# Mutating a nanobody against a photolyase/cryptochrome domain

The target is a eukaryotic photolyase/cryptochrome alpha/beta domain-containing protein.

Target sequence: MVVNSIHWFRKGLRLHDNPALQEALNGADTVRCVYILDPWFAGSANVGVNRWRFLLESLEDLDTSLRKLNSRLFVIRGQPADVFPRLFKEWNITRLTFEYDSEPYGKERDGAIVKMAQEFGVETRVKNSHTLYNLDRIIELNNNSPR

Starting nanobody, numbered sequentially along the chain: QVQLVESGGGLVQAGGSLRLSCAASGNIGRFNIWGWYRQTPGSQRELVATIVRDEGTDAGNTNYVDSVKGRFTISGDNAKNTVYLQMSSLKPEDTAVYYCNLLQLSETTVKLDDYWGQGTQVTVSS

Predicted structure:
Amino acid sequence: MVVNSIHWFRKGLRLHDNPALQEALNGADTVRCVYILDPWFAGSANVGVNRWRFLLESLEDLDTSLRKLNSRLFVIRGQPADVFPRLFKEWNITRLTFEYDSEPYGKERDGAIVKMAQEFGVETRVKNSHTLYNLDRIIELNNNSPR
Amino acid sequence: QVQLVESGGGLVQAGGSLRLSCAASGNIGRFNIWGWYRQTPGSQRELVATIVRDEGTDAGNTNYVDSVKGRFTISGDNAKNTVYLQMSSLKPEDTAVYYCNLLQLSETTVKLDDYWGQGTQVTVSS
């Protein structure tokens, strides 16, 4: 069975220490790396030009690193809910991977995307980063219960 | 390649107004961030205002440094590849060289383009 993966980059713009990226690669016949650039949403969050500059520089650096591995970053303007249905169909995608996002906006957005992926027959794999994993463990150790 | 040309600077009395323009020549992308910066001798360039431009919408998301909020307005004209800085209630402290900046990322090549104009002098006398 053919496995065509998208790895969806959000905050963890790195190739190393990226368990979700490893899941995109695991047993895959193709892997495409995607970042979705949503200027409407980012602009409404009071983002200054220095934060925009840092993001754009990070995307350029990530693409450079991917090209050294004979790959590339696909930077696509739009909203995830509009972009992914088109990509799933155009690229015959069977797997979507991304790093877990614990923030409320991220959880809600990601839940909607997982549900949509199911409708397209796309398996989702969501993994904690080492940083997120360590934070959850620290919370457990400090208070046996988050209450 | 893109070139930026500022205009509209000059000498004005305190309390007066000026309108700066920055026109881009060449092909610019659909998503770009324009900024106005200012600099006095001996200081680093200071951000004044930004506008995030998307070709598919008239609405631009703007941001201002606190010292100019309510006095300065950044706006764009997509048809002319131009952004403006409307400066009102000018103070001597606003005296500086004003620079236009255009920041964009090419979607197909994922390359960051960072263009700067030559600057235009604004002098506010008391």

All structures, and all judgments of whether a mutation helps or harms binding, are computed rather than measured.

## 1. L105F and L112Y

The starting design is the first reference. In its CDR3, L105 rests against target L56, L59 and V75, while L112 touches target L56 and E57 and makes a backbone hydrogen bond to E60.

The double mutant comes out far ahead in the prediction and becomes the reference. F105 contacts target L37, L56 and V75, and Y112 keeps the leucine's partners. Larger aromatic side chains probably cover this hydrophobic surface better, though their contributions cannot be separated.

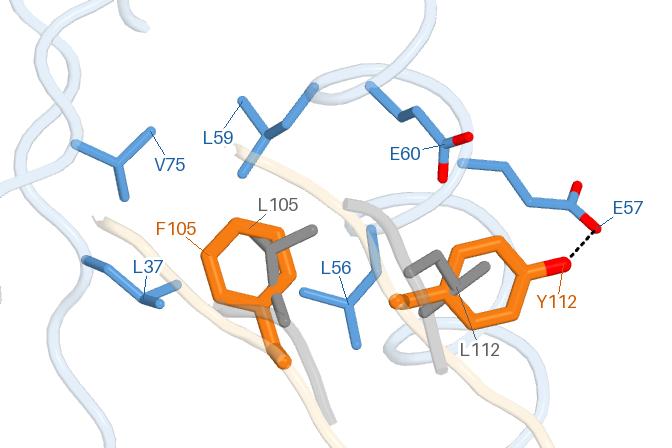
L112Y and L105F near target L37, L56, E60 and V75, with old side chains gray, new ones orange and target residues blue. Here and below, any dashes link polar atoms that lie close in one sampled model; only those that persist from model to model count as bonds in the text.

## 2. E107R, V110Q, Y112D and D114E

In CDR3, E107 and D114 form salt bridges with target R77 and R53, respectively. V110 lies against target L59, D63 and V75, and Y112 against L56 and E57.

These mutations are expected to reduce affinity sharply and are discarded. No reliable binding pose emerges. Charge repulsion is a plausible cause, since R107 would face target R77 and D112 would approach target E57 and E60.

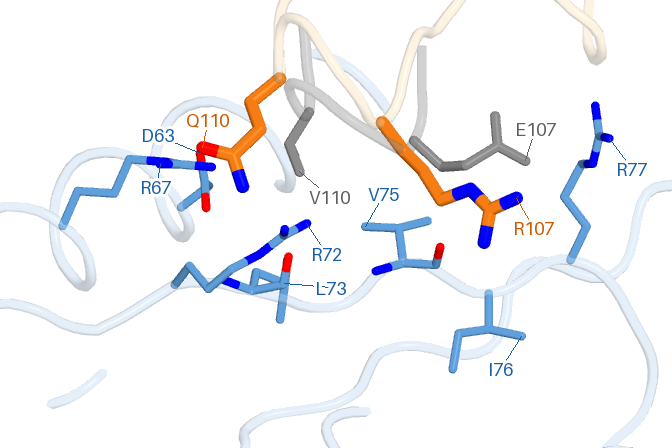
V110Q and E107R near target D63, V75 and R77, with the variant overlaid on the earlier design's pose.

## 3. F31L, I33V, E107F and T109R

In CDR1, F31 touches target L37, P39, W52 and R77, and I33 touches W52. In CDR3, E107 pairs with target R77, while T109 only grazes D63 and R67.

Predicted affinity improves, and all four mutations enter the reference. F107 gives up the salt bridge but spreads across target L37, V75, I76 and R77. L31 loses target R77, V33 keeps W52, and R109 remains peripheral. Nonpolar cover of the target's strands may outweigh the lost charge pair, though no mutation is tested alone.

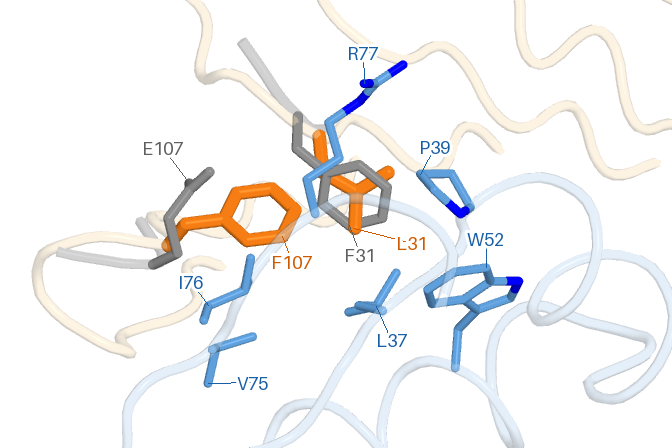
E107F and F31L beside target L37, P39, W52, V75 and R77.

## 4. T57E and F107W

T57 in CDR2 hydrogen-bonds to target R77, and F107 covers the strand residues around that arginine.

The prediction is essentially level, so the reference stays. E57 of the binder forms a salt bridge with target R77 and W107 extends to P39, but binder L31 loses target L37. The gains and losses may simply cancel.

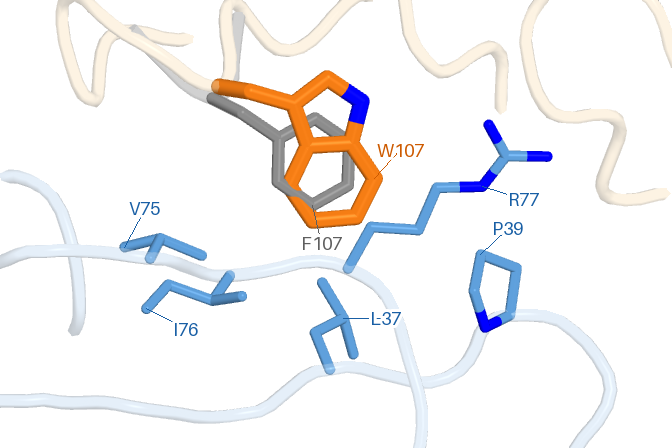
F107W beside target L37, P39, V75, I76 and R77.

## 5. D54V and E55W

In CDR2, D54 forms a salt bridge with target R77, while E55 has no lasting contact.

This variant falls behind in the prediction and is dropped. V54 touches target P39 instead of R77, and W55 merely brushes R77. Framework residues Y37 and L47 also lose contact with target V49 and G48, respectively. A small nonpolar contact seems poor compensation for leaving the arginine.

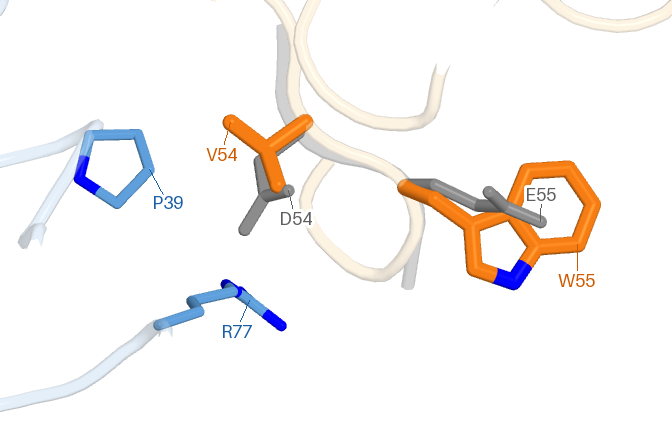
D54V and E55W near target P39 and R77.

## 6. I28L and D54Y

I28 in CDR1 makes no steady contact with the target, and D54 is still paired with target R77.

The pair is expected to enhance affinity and is carried into the reference. Y54 lies against both target P39 and R77, and binder V33 gains target V49. An aromatic ring can pack against proline and arginine alike, which may make up for the salt bridge. L28 stays out of contact, so tyrosine is the likelier contributor.

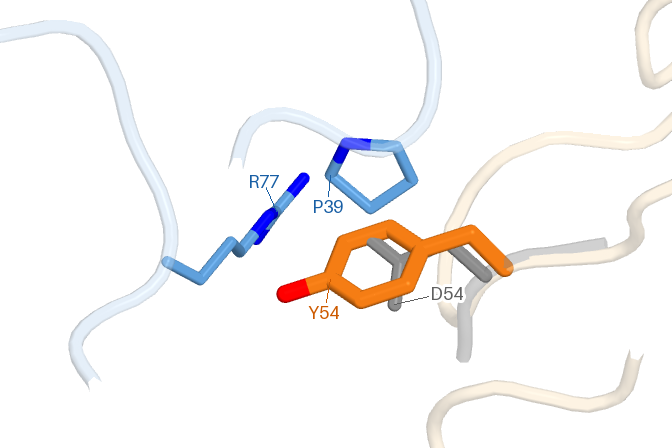
D54Y beside target P39 and R77.

## 7. A59W and T108F

A59 in CDR2 grazes target W40, and T108 in CDR3 makes a backbone hydrogen bond to target R72.

Modelled binding weakens, and neither mutation is kept. W59 finds no stable partner, and F108 only preserves the backbone bond. Binder L47 and T50 lose target G48, and V33 loses V49. The added bulk may shift the nanobody without providing new packing.

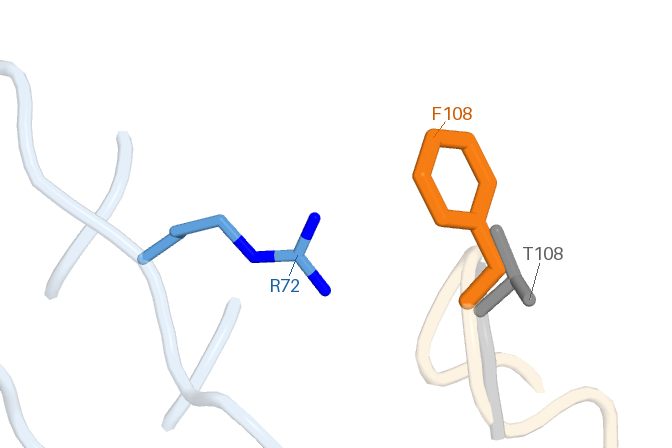
T108F beside target R72.

## 8. E55P and R109Q

E55 in CDR2 has no steady target partner, and R109 in CDR3 barely reaches target D63 and R67.

The variant comes out behind in the prediction, leaving the reference in place. P55 and Q109 are just as peripheral, so their own contacts do not explain the result. Proline may distort CDR2, and farther away, binder Y37 loses its hydrogen bond to target N50.

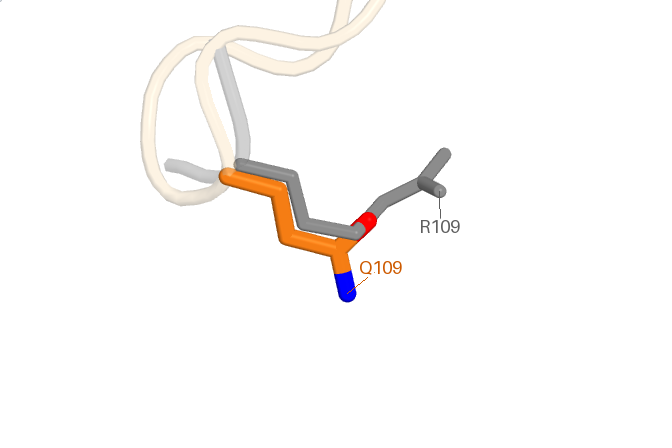
R109Q, with no target residue near enough to be drawn.

## 9. W34Y and F105Y

W34 in CDR1 brushes target V49, while F105 now sits against target L56, L59 and V75.

Lower affinity is predicted, and the pair is set aside. Y34 makes no steady contact, Y105 loses target L59, and binder Y112 loses its backbone bond to target E60. The hydroxyl at position 105 may be unwelcome in so nonpolar a site, although W34Y could also disturb the nanobody itself.

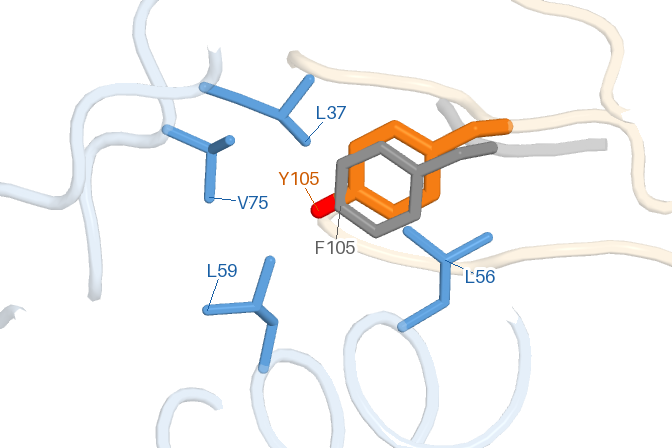
F105Y among target L37, L56, L59 and V75.

## 10. V52F and V110I

V52 in CDR2 touches target W52, and V110 in CDR3 fits against target L59, D63 and V75.

The prediction puts this variant far behind, so both valines stay. F52 adds target A42 and G43, but I110 loses L59, and framework contacts with target G48 and N50 disappear. One or both sites may be too tight for a larger residue.

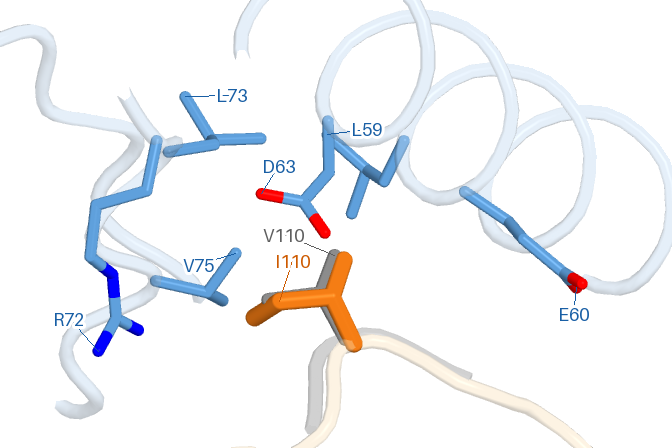
V110I near target L59, D63, L73 and V75.

## 11. Y54W and V110Y

Y54 spans target P39 and R77, while V110 sits between the helix bearing target L59 and D63 and the strand bearing V75.

A large drop in affinity is expected, and the reference holds. W54 trades target P39 for L37. Y110 hydrogen-bonds to target R72 and the backbone of L73 and V75, but loses L59. Binder F105, F107 and T108 lose their links to target V75, R77 and R72, respectively, suggesting that the new bonds come at the cost of displacing CDR3.

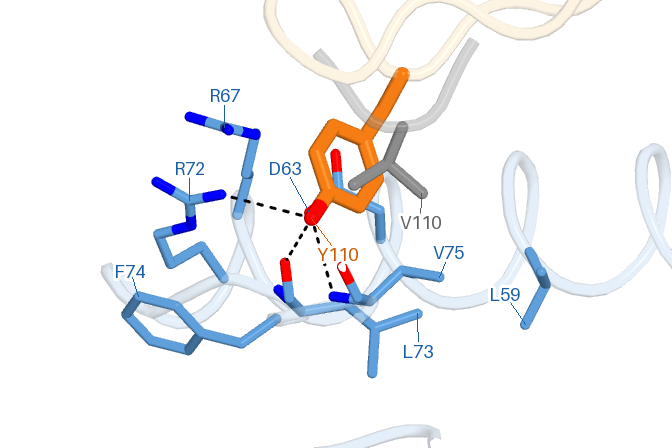
V110Y near target L59, D63, R72, L73 and V75.

## 12. F105H and V110H

F105 and V110 share a hydrophobic patch, both touching target L59 and V75.

The double histidine variant lands far behind in the prediction and is discarded. The complex cannot be modelled with confidence. Polar imidazole rings probably suit this patch poorly, because burying them strips away water without offering obvious hydrogen-bond partners.

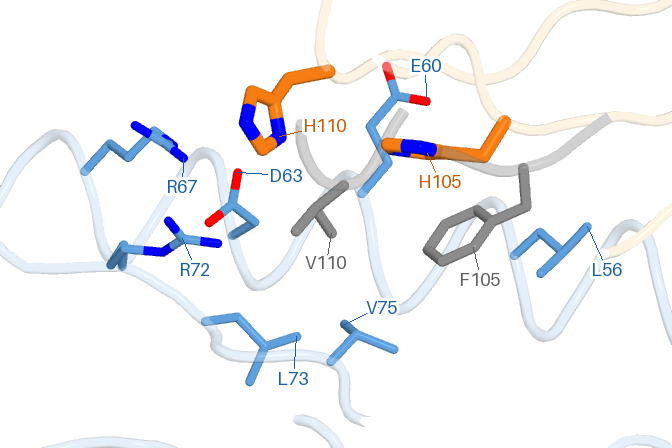
V110H and F105H near target L56, D63 and V75, with the variant superimposed on the earlier design's pose.

## 13. R30K, V33Y, L103M and F107Y

In CDR1, R30 grazes target R77, and V33 touches V49 and W52. In CDR3, L103 contacts target V49, W52, R53 and L56, and F107 covers L37, V75 and R77.

Computed affinity falls steeply, and none of the four is retained. K30 has no steady contact, Y33 keeps the valine's partners, and Y107 adds a hydrogen bond to the backbone of target L37. However, M103 loses target W52 and L56, and framework contacts with G48 and N50 vanish. Poorer central packing, perhaps with crowding by Y33, is a likely cause.

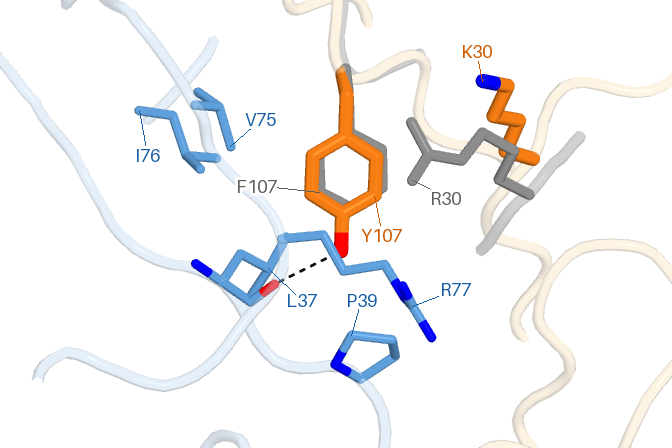
F107Y and R30K near target L37, V75, I76 and R77.

## 14. Y54D, T57V, F107E and Y112L

Y54 and F107 both lie against target R77, and T57 now just brushes target W40. Y112 packs along target L56, E57 and E60, hydrogen-bonding to E57 and, through the backbone, to E60.

This set, which restores three starting residues, is expected to reduce affinity and is not adopted. D54 and E107 regain their salt bridges with target R77, but contact with P39 at position 54 is lost. V57 has no steady partner, and L112 lacks the hydrogen bond to target E57. Taken together, the aromatic residues appear to serve better.

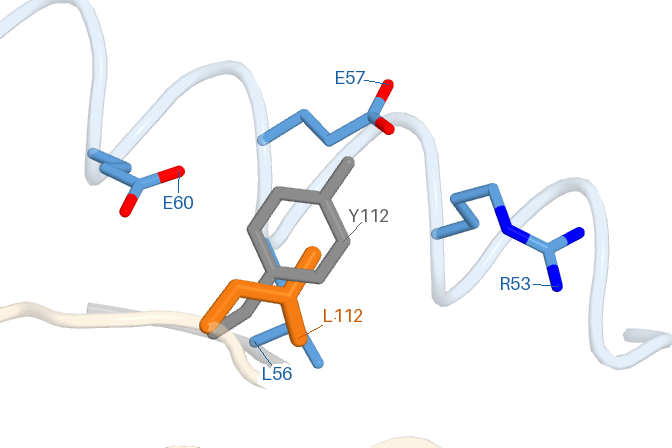
Y112L beside target R53, L56, E57 and E60.

## 15. Y54W and F105L

Y54 rests on target P39 and R77, and F105 bridges target L56, L59 and V75.

Once again the variant trails the reference in the prediction and is dropped. W54 adds target L37, but L105 retains only L56, and binder K111 loses its salt bridge to target E60. Leucine probably underfills the site. The milder loss than in step 11, which also included Y54W, hints that V110Y was especially costly.

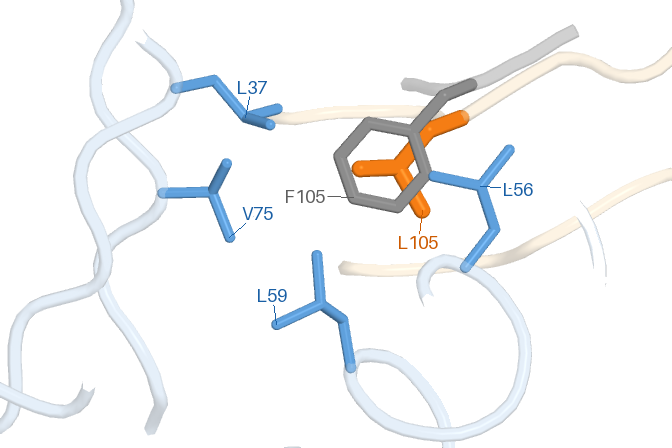
F105L among target L37, L56, L59 and V75.

## 16. W34L and N101Q

W34 in CDR1 lightly touches target V49, and N101 in CDR3 hydrogen-bonds to target R53.

Predicted binding is weaker, so the reference stands. L34 remains marginal, and Q101 only grazes target V49 and R53, without the hydrogen bond. Framework L47 loses target G48 and V49, and Y37 loses its bond to N50. Glutamine may be too long for this spot, or tryptophan may be needed to support the nanobody's binding face.

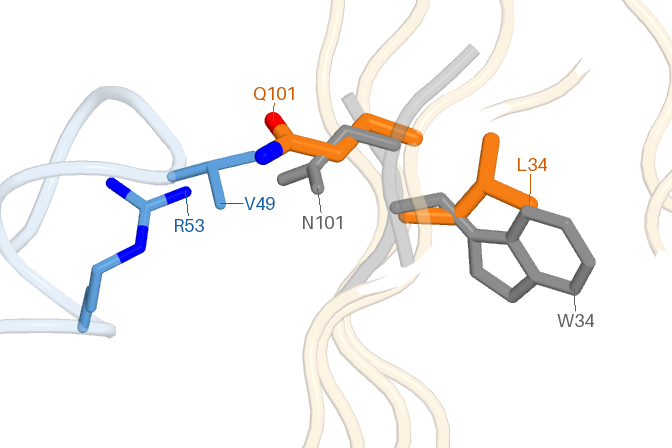
N101Q and W34L near target V49 and R53.

## What the predictions favor

The best design is the reference from step 6, which comes out far ahead of the start in the prediction. It carries I28L, F31L, I33V, D54Y, L105F, E107F, T109R and L112Y.

Final sequence: QVQLVESGGGLVQAGGSLRLSCAASGNLGRLNVWGWYRQTPGSQRELVATIVRYEGTDAGNTNYVDSVKGRFTISGDNAKNTVYLQMSSLKPEDTAVYYCNLLQFSFTRVKYDDYWGQGTQVTVSS

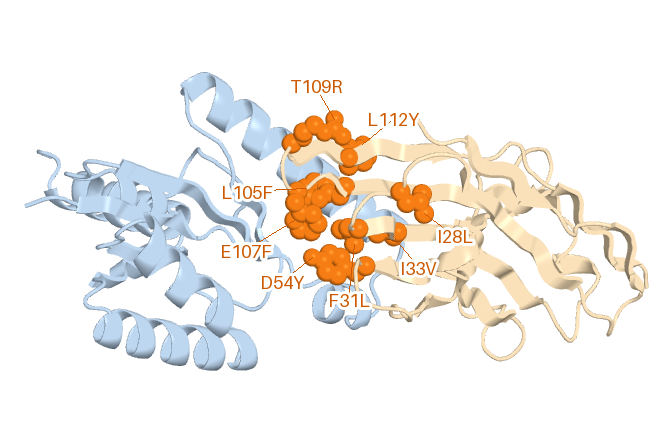
The whole final complex, with the target pale blue, the binder pale orange and the side chains that differ from the start as orange spheres.

The predictions favor a largely hydrophobic CDR3 over target L56, L59 and V75, with leucine at 103, phenylalanine at 105 and a compact valine at 110. Around target L37, P39 and R77, they prefer aromatic packing to salt bridges, with tyrosine at binder position 54 and phenylalanine at 107, where tryptophan also appears tolerated. Tyrosine at 112 suits the target's L56, E57 and E60 by combining packing with hydrogen bonding.

Small nonpolar residues at binder positions 31, 33 and 52 meet target W52, while Y37, L47 and T50 hold the target's G48 to N50 stretch. The modelled polar anchors worth preserving are N101 and D114 to target R53, K111 to target E60, and the backbone bond from T108 to target R72.

The predictions argue against larger or polar residues at 110, polar rings at 105, extra bulk at 33 or 52, replacing W34, and placing like charges opposite the target's. Because every step combines mutations, these preferences for individual positions remain inferences.